# A nanobody against a VOC family protein

An arginine, long and positively charged, sits in a loop just beyond a strand of the target, a VOC family protein from Paenibacillaceae.

Target sequence: MATNPTGKTIPIFPCRSIDEQVEFYQALGFELTYRQARPNVYACVRHRITELHFFVLKQLEPSASYSMCYVSVPDVDDVYREFRERLKKACGKIPVKGFPRITKLNDLVEDRRFNLVDPAGNYLIIGQRHAVPKSIAGGPNEAERPTKFAVAYETAYKLTYGKEDHAQAARVLDLVLGKSAEASAPLRYKAFVLRADIAVSMDDPQLAKRYIGEAERLPLSAEEREEASAAADRLEELKSSWA

Starting nanobody: DVQLVESGGGLVQAGGSLRLSCAASGFDVVSHAMYWGRQAPGKGREWVSGIGGILGFTAYASSVKGRFTISRDNAKNTLYLQMNNLKPEDTALYYCVKPRNYDSEDEGYLNEDDYWGQGTQVTVSS

Here is the predicted structure of the unmutated complex.
């Protein structure tokens, strides 16, 4: 598309250690383009998706950070695959909690996105807008009424992956998980995997292991396993991140 | 090509003031750390002051703190050193310096392979 020249934004994020930050981004395939130690510590890195600058803030607490930017990319699946491969090489596993971490790639109403959270707690929200609104492309069949279980699952899913509101997602899902709900085996499986994922994010490993066990004990047919294949993939990721 | 051209030096009486300028080309002064250094007759090179890239943090040698002010004009791509209350011991050849792009904590200030201007002479008479 031929357009007028536009401005370019380069986020400048805080960190506690420039060396830790540069090492993390270089492992992801960013190139270090500038580093100064004096009079203050500052670094610049560059990747095909964005440029980033960093400065030191010694009192920084990663868990209290509000620093973020949205990076719009033409192929979010390609970036997600690259970053996961590189993190697995660098760390031996894909980090799913703490600082740093990479969240699940998720298909939301407006876009398809994931978060990359660096060692300092800065959020890179990396997304690709849908060409066609999701509600047009994937709305539920009007002839099938959603159960209370299905509504709770969808709500918790959006809270978890869209907003990272794990506490509210847990509250919503917990209303239905222990009750006799009319939920298919693959939906129950997906819900257990989601609840385990929430528990990991909330640093509750005993609860996460419990729901991983609940998911693994559900008998699924071959057809039901295909229907829940994305959740099964996520389950294996959760198991490998916790030992 | 990085080029640094200093000006504004001269002869001044003790207690006087001078403003040095460094016209820079080949890079943007806003994006990089920049230093002023000086060399008095018969002495080694001395770091005087620095300004950091982007955020513009400043630092000064203890011998000049409170008397000298480093600044830059990003639109003119020019570095300045305002020197007040000059003393005879400030007599030196003053250099504008751009450090290399990959600085480390193990290296001192004013490295031989940094980019240096030709210098401008400041002479303070008693």
């Amino acid at each position: 598309m031929a357009t007028n020249p536009t401005g370019k934004t380069i986020p400048i994020f805080p960190c506690r250690s420039i060396d830790e930050q540069v090492e993390f981004y270089q492992a992801l395939g960013f190139e270090l383009t500038y580093r100064q130690a004096r009079p203050n510590v500052y670094a610049c890195v560059r990747h095909r998706i964005t440029e980033l600058h960093f400065f030191v803030l010694k009192q920084l607490e990663p868990s209290a950070s509000y620093s973020m930017c949205y990076v719009s990319v033409p192929d979010v699946d390609d970036v997600y695959r690259e970053f996961r491969e590189r993190l697995k090489k660098a760390c031996g596993k894909i980090p799913v909690k703490g600082f740093p971490r990479i969240t699940k790639l998720n298909d939301l109403v407006e876009d398809r996105r994931f978060n990359l959270v660096d060692p300092a707690g800065n959020y890179l929200i990396i997304g690709q807008r849908h060409a066609v609104p999701k509600s047009i492309a994937g709305g539920p069949n009007e002839a099938e009424r959603p159960t209370k279980f299905a509504v709770a699952y969808e709500t918790a899913y959006k809270l978890t992956y869209g907003k990272e509101d794990h506490a509210q997602a847990a509250r919503v899902l917990d209303l239905v998980l222990g009750k006799s709900a009319e939920a298919s085996a693959p939906l129950r499986y997906k819900a257990f995997v989601l609840r385990a994922d929430i528990a990991v994010s909330m640093d509750d490993p005993q609860l996460a292991k419990r729901y991983i066990g609940e998911a693994e004990r559900l008998p699924l047919s071959a057809e039901e396993r295909e229907e829940a294949s994305a959740a099964a993939d996520r389950l294996e990721e959760l198991k490998s991140s916790w030992a | 090509d990085v080029q640094l051209v200093e000006s504004g030096g001269g002869l001044v009486q003790a207690g006087g003031s001078l403003r040095l300028s460094c016209a820079a080309s080949g890079f943007d002064v806003v994006s990089h750390a920049m230093y002023w250094g000086r060399q008095a007759p018969g002495k080694g090179r001395e770091w005087v002051s620095g300004i950091g890239g982007i955020l513009g943090f400043t630092a000064y040698a203890s011998s000049v703190k409170g008397r000298f002010t480093i600044s830059r004009d990003n639109a003119k791509n020019t570095l300045y050193l305002q020197m007040n209350n000059l003393k005879p011991e400030d007599t030196a050849l003053y250099y504008c310096v751009k450090p290399r792009n990959y600085d480390s904590e193990d290296e001192g200030y004013l490295n031989e392979d940094d980019y240096w201007g030709q210098g401008t002479q400041v002479t303070v008479s008693s």

All structures and outcomes here are predictions, and none has been tested by experiment. Numbering runs sequentially along each chain, with no antibody scheme. Each candidate carries swaps in the nanobody and is compared with the parent, the best design so far. The first parent has no reliably modelled binding position.

## CDR2 and its neighbors

The first candidate combines I51F in CDR2 with Y102K and E107K in CDR3, and is computed to be unfavorable. Neither it nor the parent docks convincingly, so there are no contacts to explain the difference.

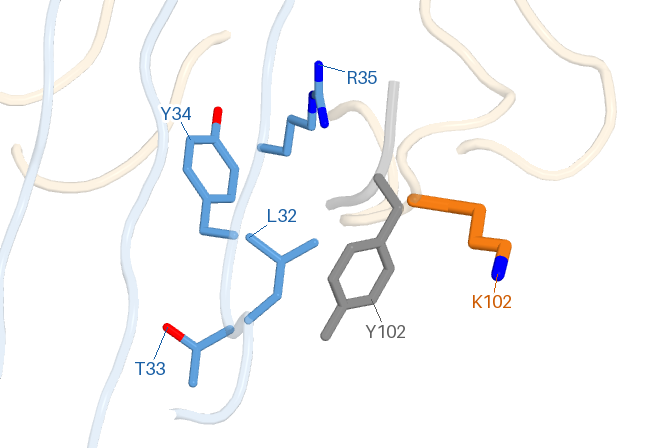
Y102K beside target L32, T33, Y34 and R35, with the old side chain gray, the new one orange and the target's residues blue. The close-ups each come from a single predicted structure, whose polar contacts are dashed; the text goes by what most predictions agree on, which may be fewer bonds.

F57N, in CDR2, is predicted to be advantageous. A credible complex now emerges, with the asparagine resting against target N40. A small polar side chain may suit this polar loop residue better than a phenyl ring does. This candidate becomes the parent.

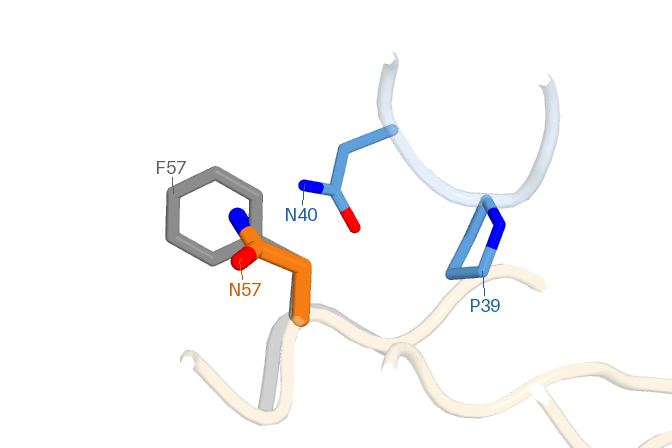
F57N near target P39 and N40.

I54M is computed to be unfavorable. The isoleucine lies against target Y42, while methionine keeps that contact and also reaches target H53. The added reach does not explain the decline, though a flexible chain may be costly to hold still. I54 stays.

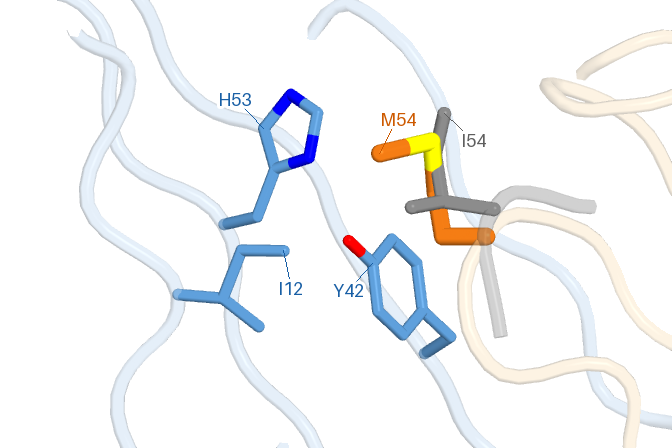
I54M with target I12, Y42 and H53.

Together, Y35Q, I51W and D103Y are predicted to be severely damaging. In the parent, binder Y35 grazes target R38, I51 grazes target P39, and D103 has a backbone hydrogen bond with target R35. The candidate loses its defined position, and no single swap can be blamed.

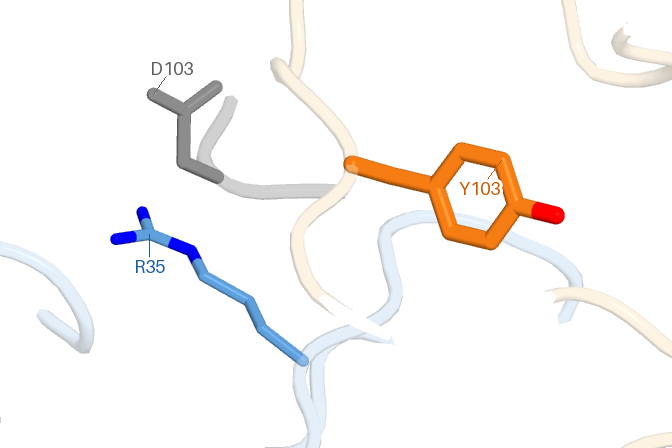
D103Y beside target R35.

The combination G52L, L55R and E105A is computed to be highly unfavorable. Binder G52 skims target Q36, P39 and N40, L55 nestles against target Y42 and F55, and E105 meets target A37. No dependable complex survives. Crowding at 52 or a charge among the aromatic rings could be responsible, but the effects cannot be separated.

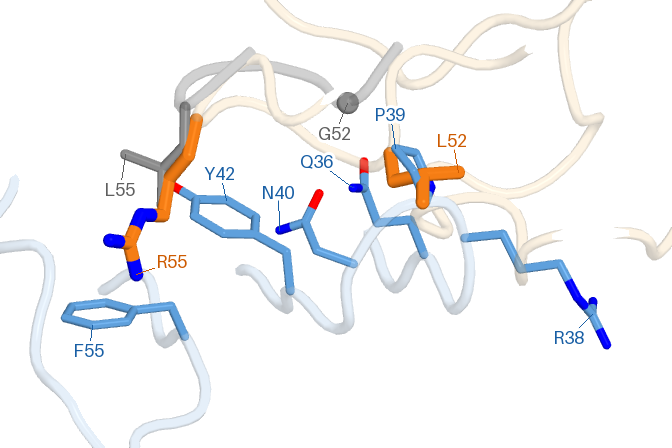
L55R and G52L, laid onto the earlier design's pose, with target Q36, R38, P39, N40, Y42 and F55.

## The target loop and the aromatic patch

Y35W, in CDR1, is predicted to be tolerated, with no clear change. Where tyrosine only brushes target R38, tryptophan leans on it and hydrogen bonds to its backbone. Binder E107 loses its backbone hydrogen bond with the same arginine, so gain and loss may cancel. The parent keeps tyrosine.

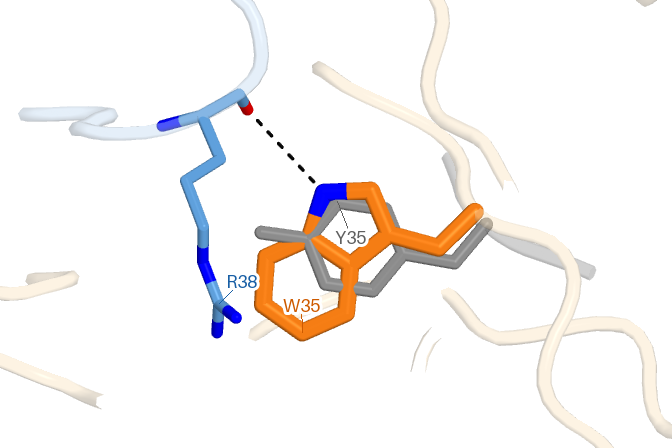
Y35W next to target R38.

L55V is predicted to be very damaging. Leucine touches target Y42 and F55, whereas with valine the nanobody cannot be placed reliably. Both are hydrophobic, which suggests that leucine's length and shape matter in reaching these rings.

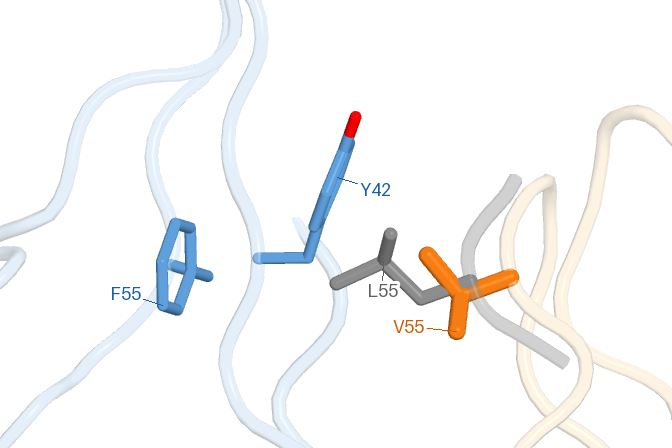
L55V with target Y42 and F55.

I51G is computed to be strongly unfavorable. The isoleucine makes only glancing contact with target P39, yet without it the docking becomes uncertain. Its main job may be to support CDR2 from within the nanobody.

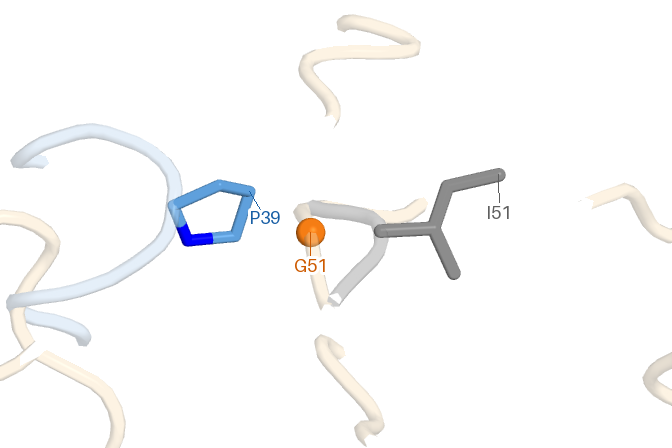
I51G, laid onto the earlier design's pose, near target P39.

For A33F, in CDR1, the prediction is severely damaging. Binder A33 fits against target Q36 and has a backbone hydrogen bond with target Y34, while the phenylalanine version finds no trustworthy position. Where the chains approach this closely, there is probably no room for a ring.

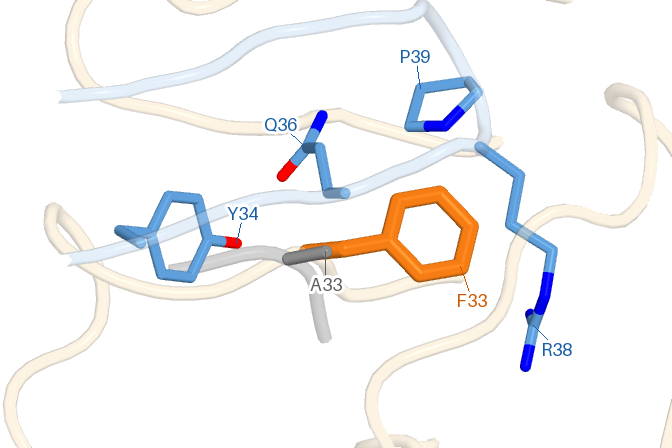
A33F among target Y34, Q36, R38 and P39.

I54F is computed to be favorable. Isoleucine meets target Y42 alone, but phenylalanine spreads across target Y34, Y42, C44 and H53, and binder D103 gains contact with target A37. A flat, rigid ring seems to fill this largely aromatic patch better than isoleucine or methionine. This is the new parent.

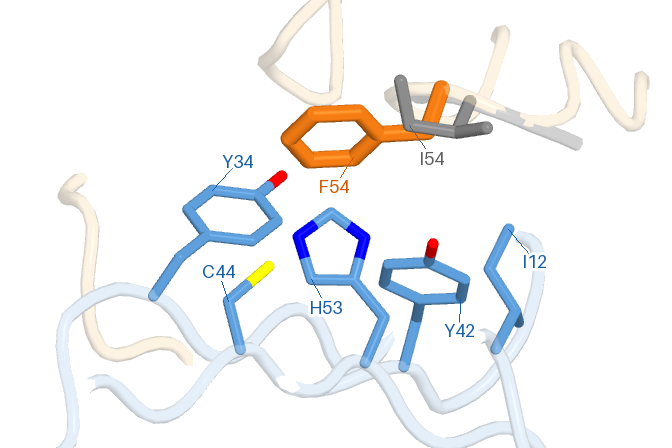
I54F with target I12, Y34, Y42, C44 and H53.

## CDR3 and the target strand

S31R, Y102F and E107D together are predicted to be advantageous. Binder R31 only brushes target Y34, as serine does. F102 still covers target L32, T33 and Y34, without tyrosine's hydrogen bond to the L32 backbone, and D107 keeps the backbone hydrogen bond with target R38. Elsewhere, binder A59 gains contact with target P39 and D103 loses a salt bridge to target R38. These mixed changes do not clearly explain the gain, and all three swaps pass into the parent.

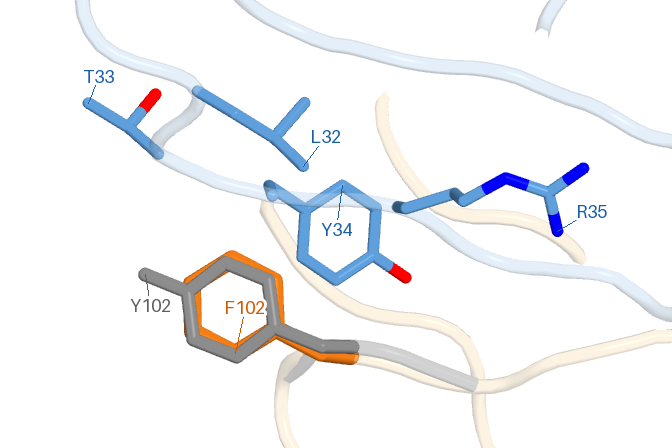
Y102F along target L32, T33, Y34 and R35.

D103E is predicted to be tolerated, leaving the design about level. Glutamate retains the backbone hydrogen bonds with target R35, adds contact with target Q36 and A37, and hydrogen bonds to the A37 backbone. Extra contacts do not guarantee a better design, and D103 stays.

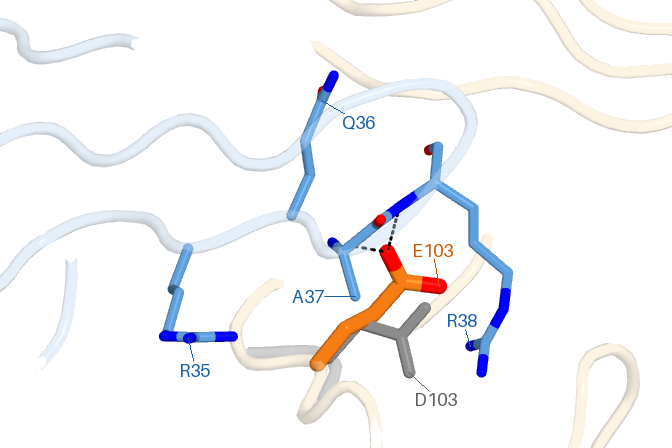
D103E with target R35, Q36, A37 and R38.

The set G53A, F102Y and D103E is computed to be neutral. Binder A53 keeps its backbone hydrogen bond with target Q36 and now touches target Y34. Y102 adds a hydrogen bond to the target T33 backbone, and E103 again reaches target Q36 and A37. However, binder F54 loses target Y34 and C44, perhaps offsetting these additions. The parent is unchanged.

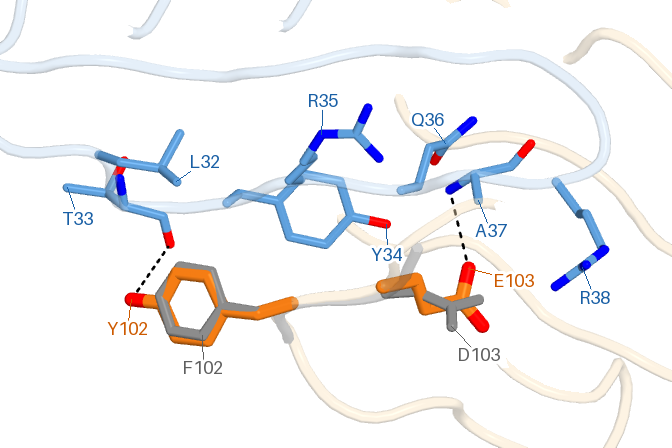
F102Y and D103E along target L32 to R38.

H32K, I51Y and Y109Q, taken together, are predicted to be heavily damaging. Binder K32 still meets target Y34 and Y51 still grazes target P39, but Q109 gives up tyrosine's contact with target R38. Binder D103 loses its main-chain pairing with target R35, while E105 loses its salt bridge to that arginine and its contact with target A37. New contacts from binder W47 and G108 to target R38, and from N57 to target P39, apparently cannot compensate.

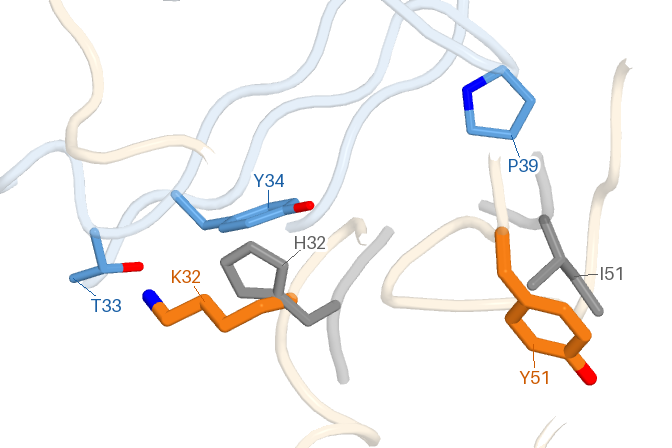
H32K and I51Y with target T33, Y34 and P39.

A candidate with N101G, F102Y and Y109E is computed to be strongly unfavorable. In the parent, N101 lies against target Y34 and pairs its backbone with target R35, F102 covers the strand, and Y109 rests on target R38. Now 101 and 102 merely skim R35, and 109 merely skims R38. Binder D103 and E105 also lose their bonds to R35, though W47 and G108 pick up R38. CDR3 appears to peel off the strand. Since Y102 is accommodated in other designs, the other two swaps are the likelier causes.

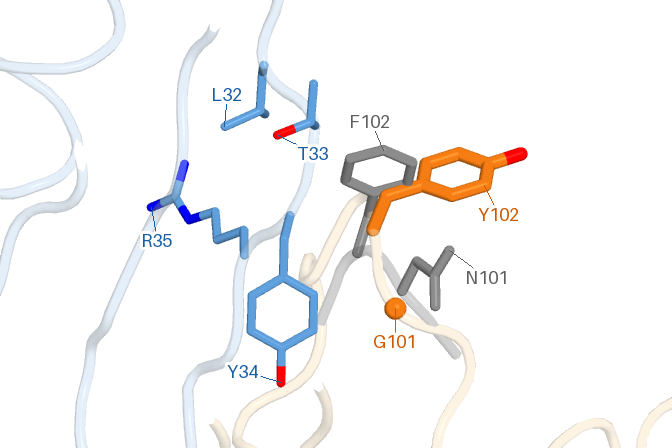
F102Y and N101G beside target L32, T33, Y34 and R35.

G108K is predicted to be tolerated, with little overall effect. Glycine and lysine both make only marginal contact with target R38, although binder A59 loses target P39. The position seems peripheral, and the parent keeps glycine.

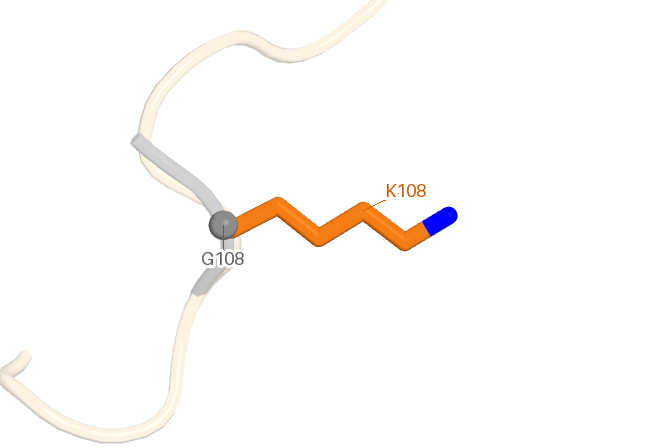
G108K, with no target residue close enough to be drawn.

The swaps H32Y, F54K and E105F are jointly computed to be highly unfavorable. In the parent, binder H32 touches target Y34 and F54 fills the aromatic patch. E105 forms a salt bridge with target R35, contacts target A37 and V41, and has a backbone hydrogen bond with target R38. The candidate has no credible docking. Putting a charge in the patch and removing the salt bridge are both plausible causes, but neither is isolated.

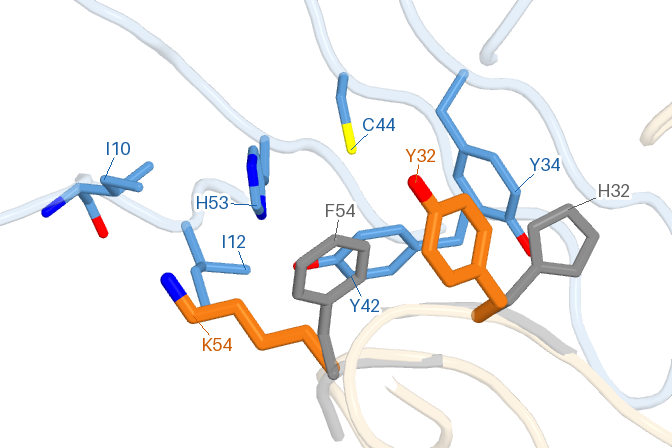
F54K and H32Y, laid onto the earlier design's pose, with target Y34, Y42, C44 and H53.

## The interface as a whole

The best design carries S31R, I54F, F57N, Y102F and E107D. It is predicted to be far better than the start, although its modelled interface is only moderately confident.

Final nanobody: DVQLVESGGGLVQAGGSLRLSCAASGFDVVRHAMYWGRQAPGKGREWVSGIGGFLGNTAYASSVKGRFTISRDNAKNTLYLQMNNLKPEDTALYYCVKPRNFDSEDDGYLNEDDYWGQGTQVTVSS

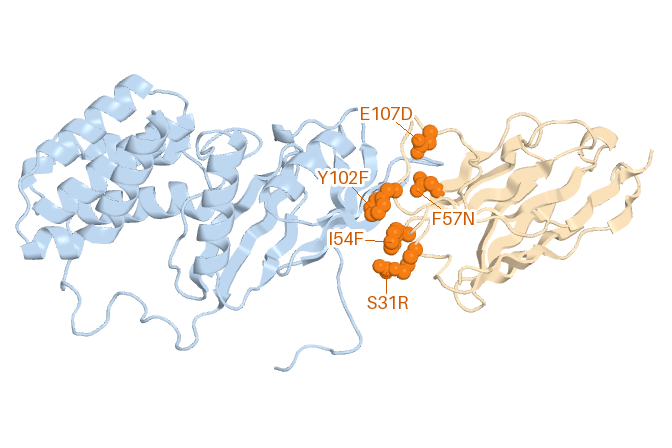
The final complex, with the target pale blue, the binder pale orange and side chains that differ from the start as orange spheres.

In CDR2, the predictions favor phenylalanine at 54 and leucine at 55 against the aromatic patch around target Y42, and a small polar asparagine at 57 beside target N40. They also favor retaining I51 and a small side chain at binder position 33.

In CDR3, they favor backbone pairing from N101 and D103 to target R35, with an aromatic ring at 102 lying along the strand. Either acid serves at 103. The favored design keeps E105 as the charged partner of target R35, and surrounds target R38 with binder Y35, D107 and Y109, although the individual worth of E105 and Y109 is untested.

The predictions argue against bulk at binder position 33, methionine at 54, shortening L55 and removing the side chain at 51. They also disfavor combinations that put a charge into the aromatic patch or pull CDR3 away from target R35.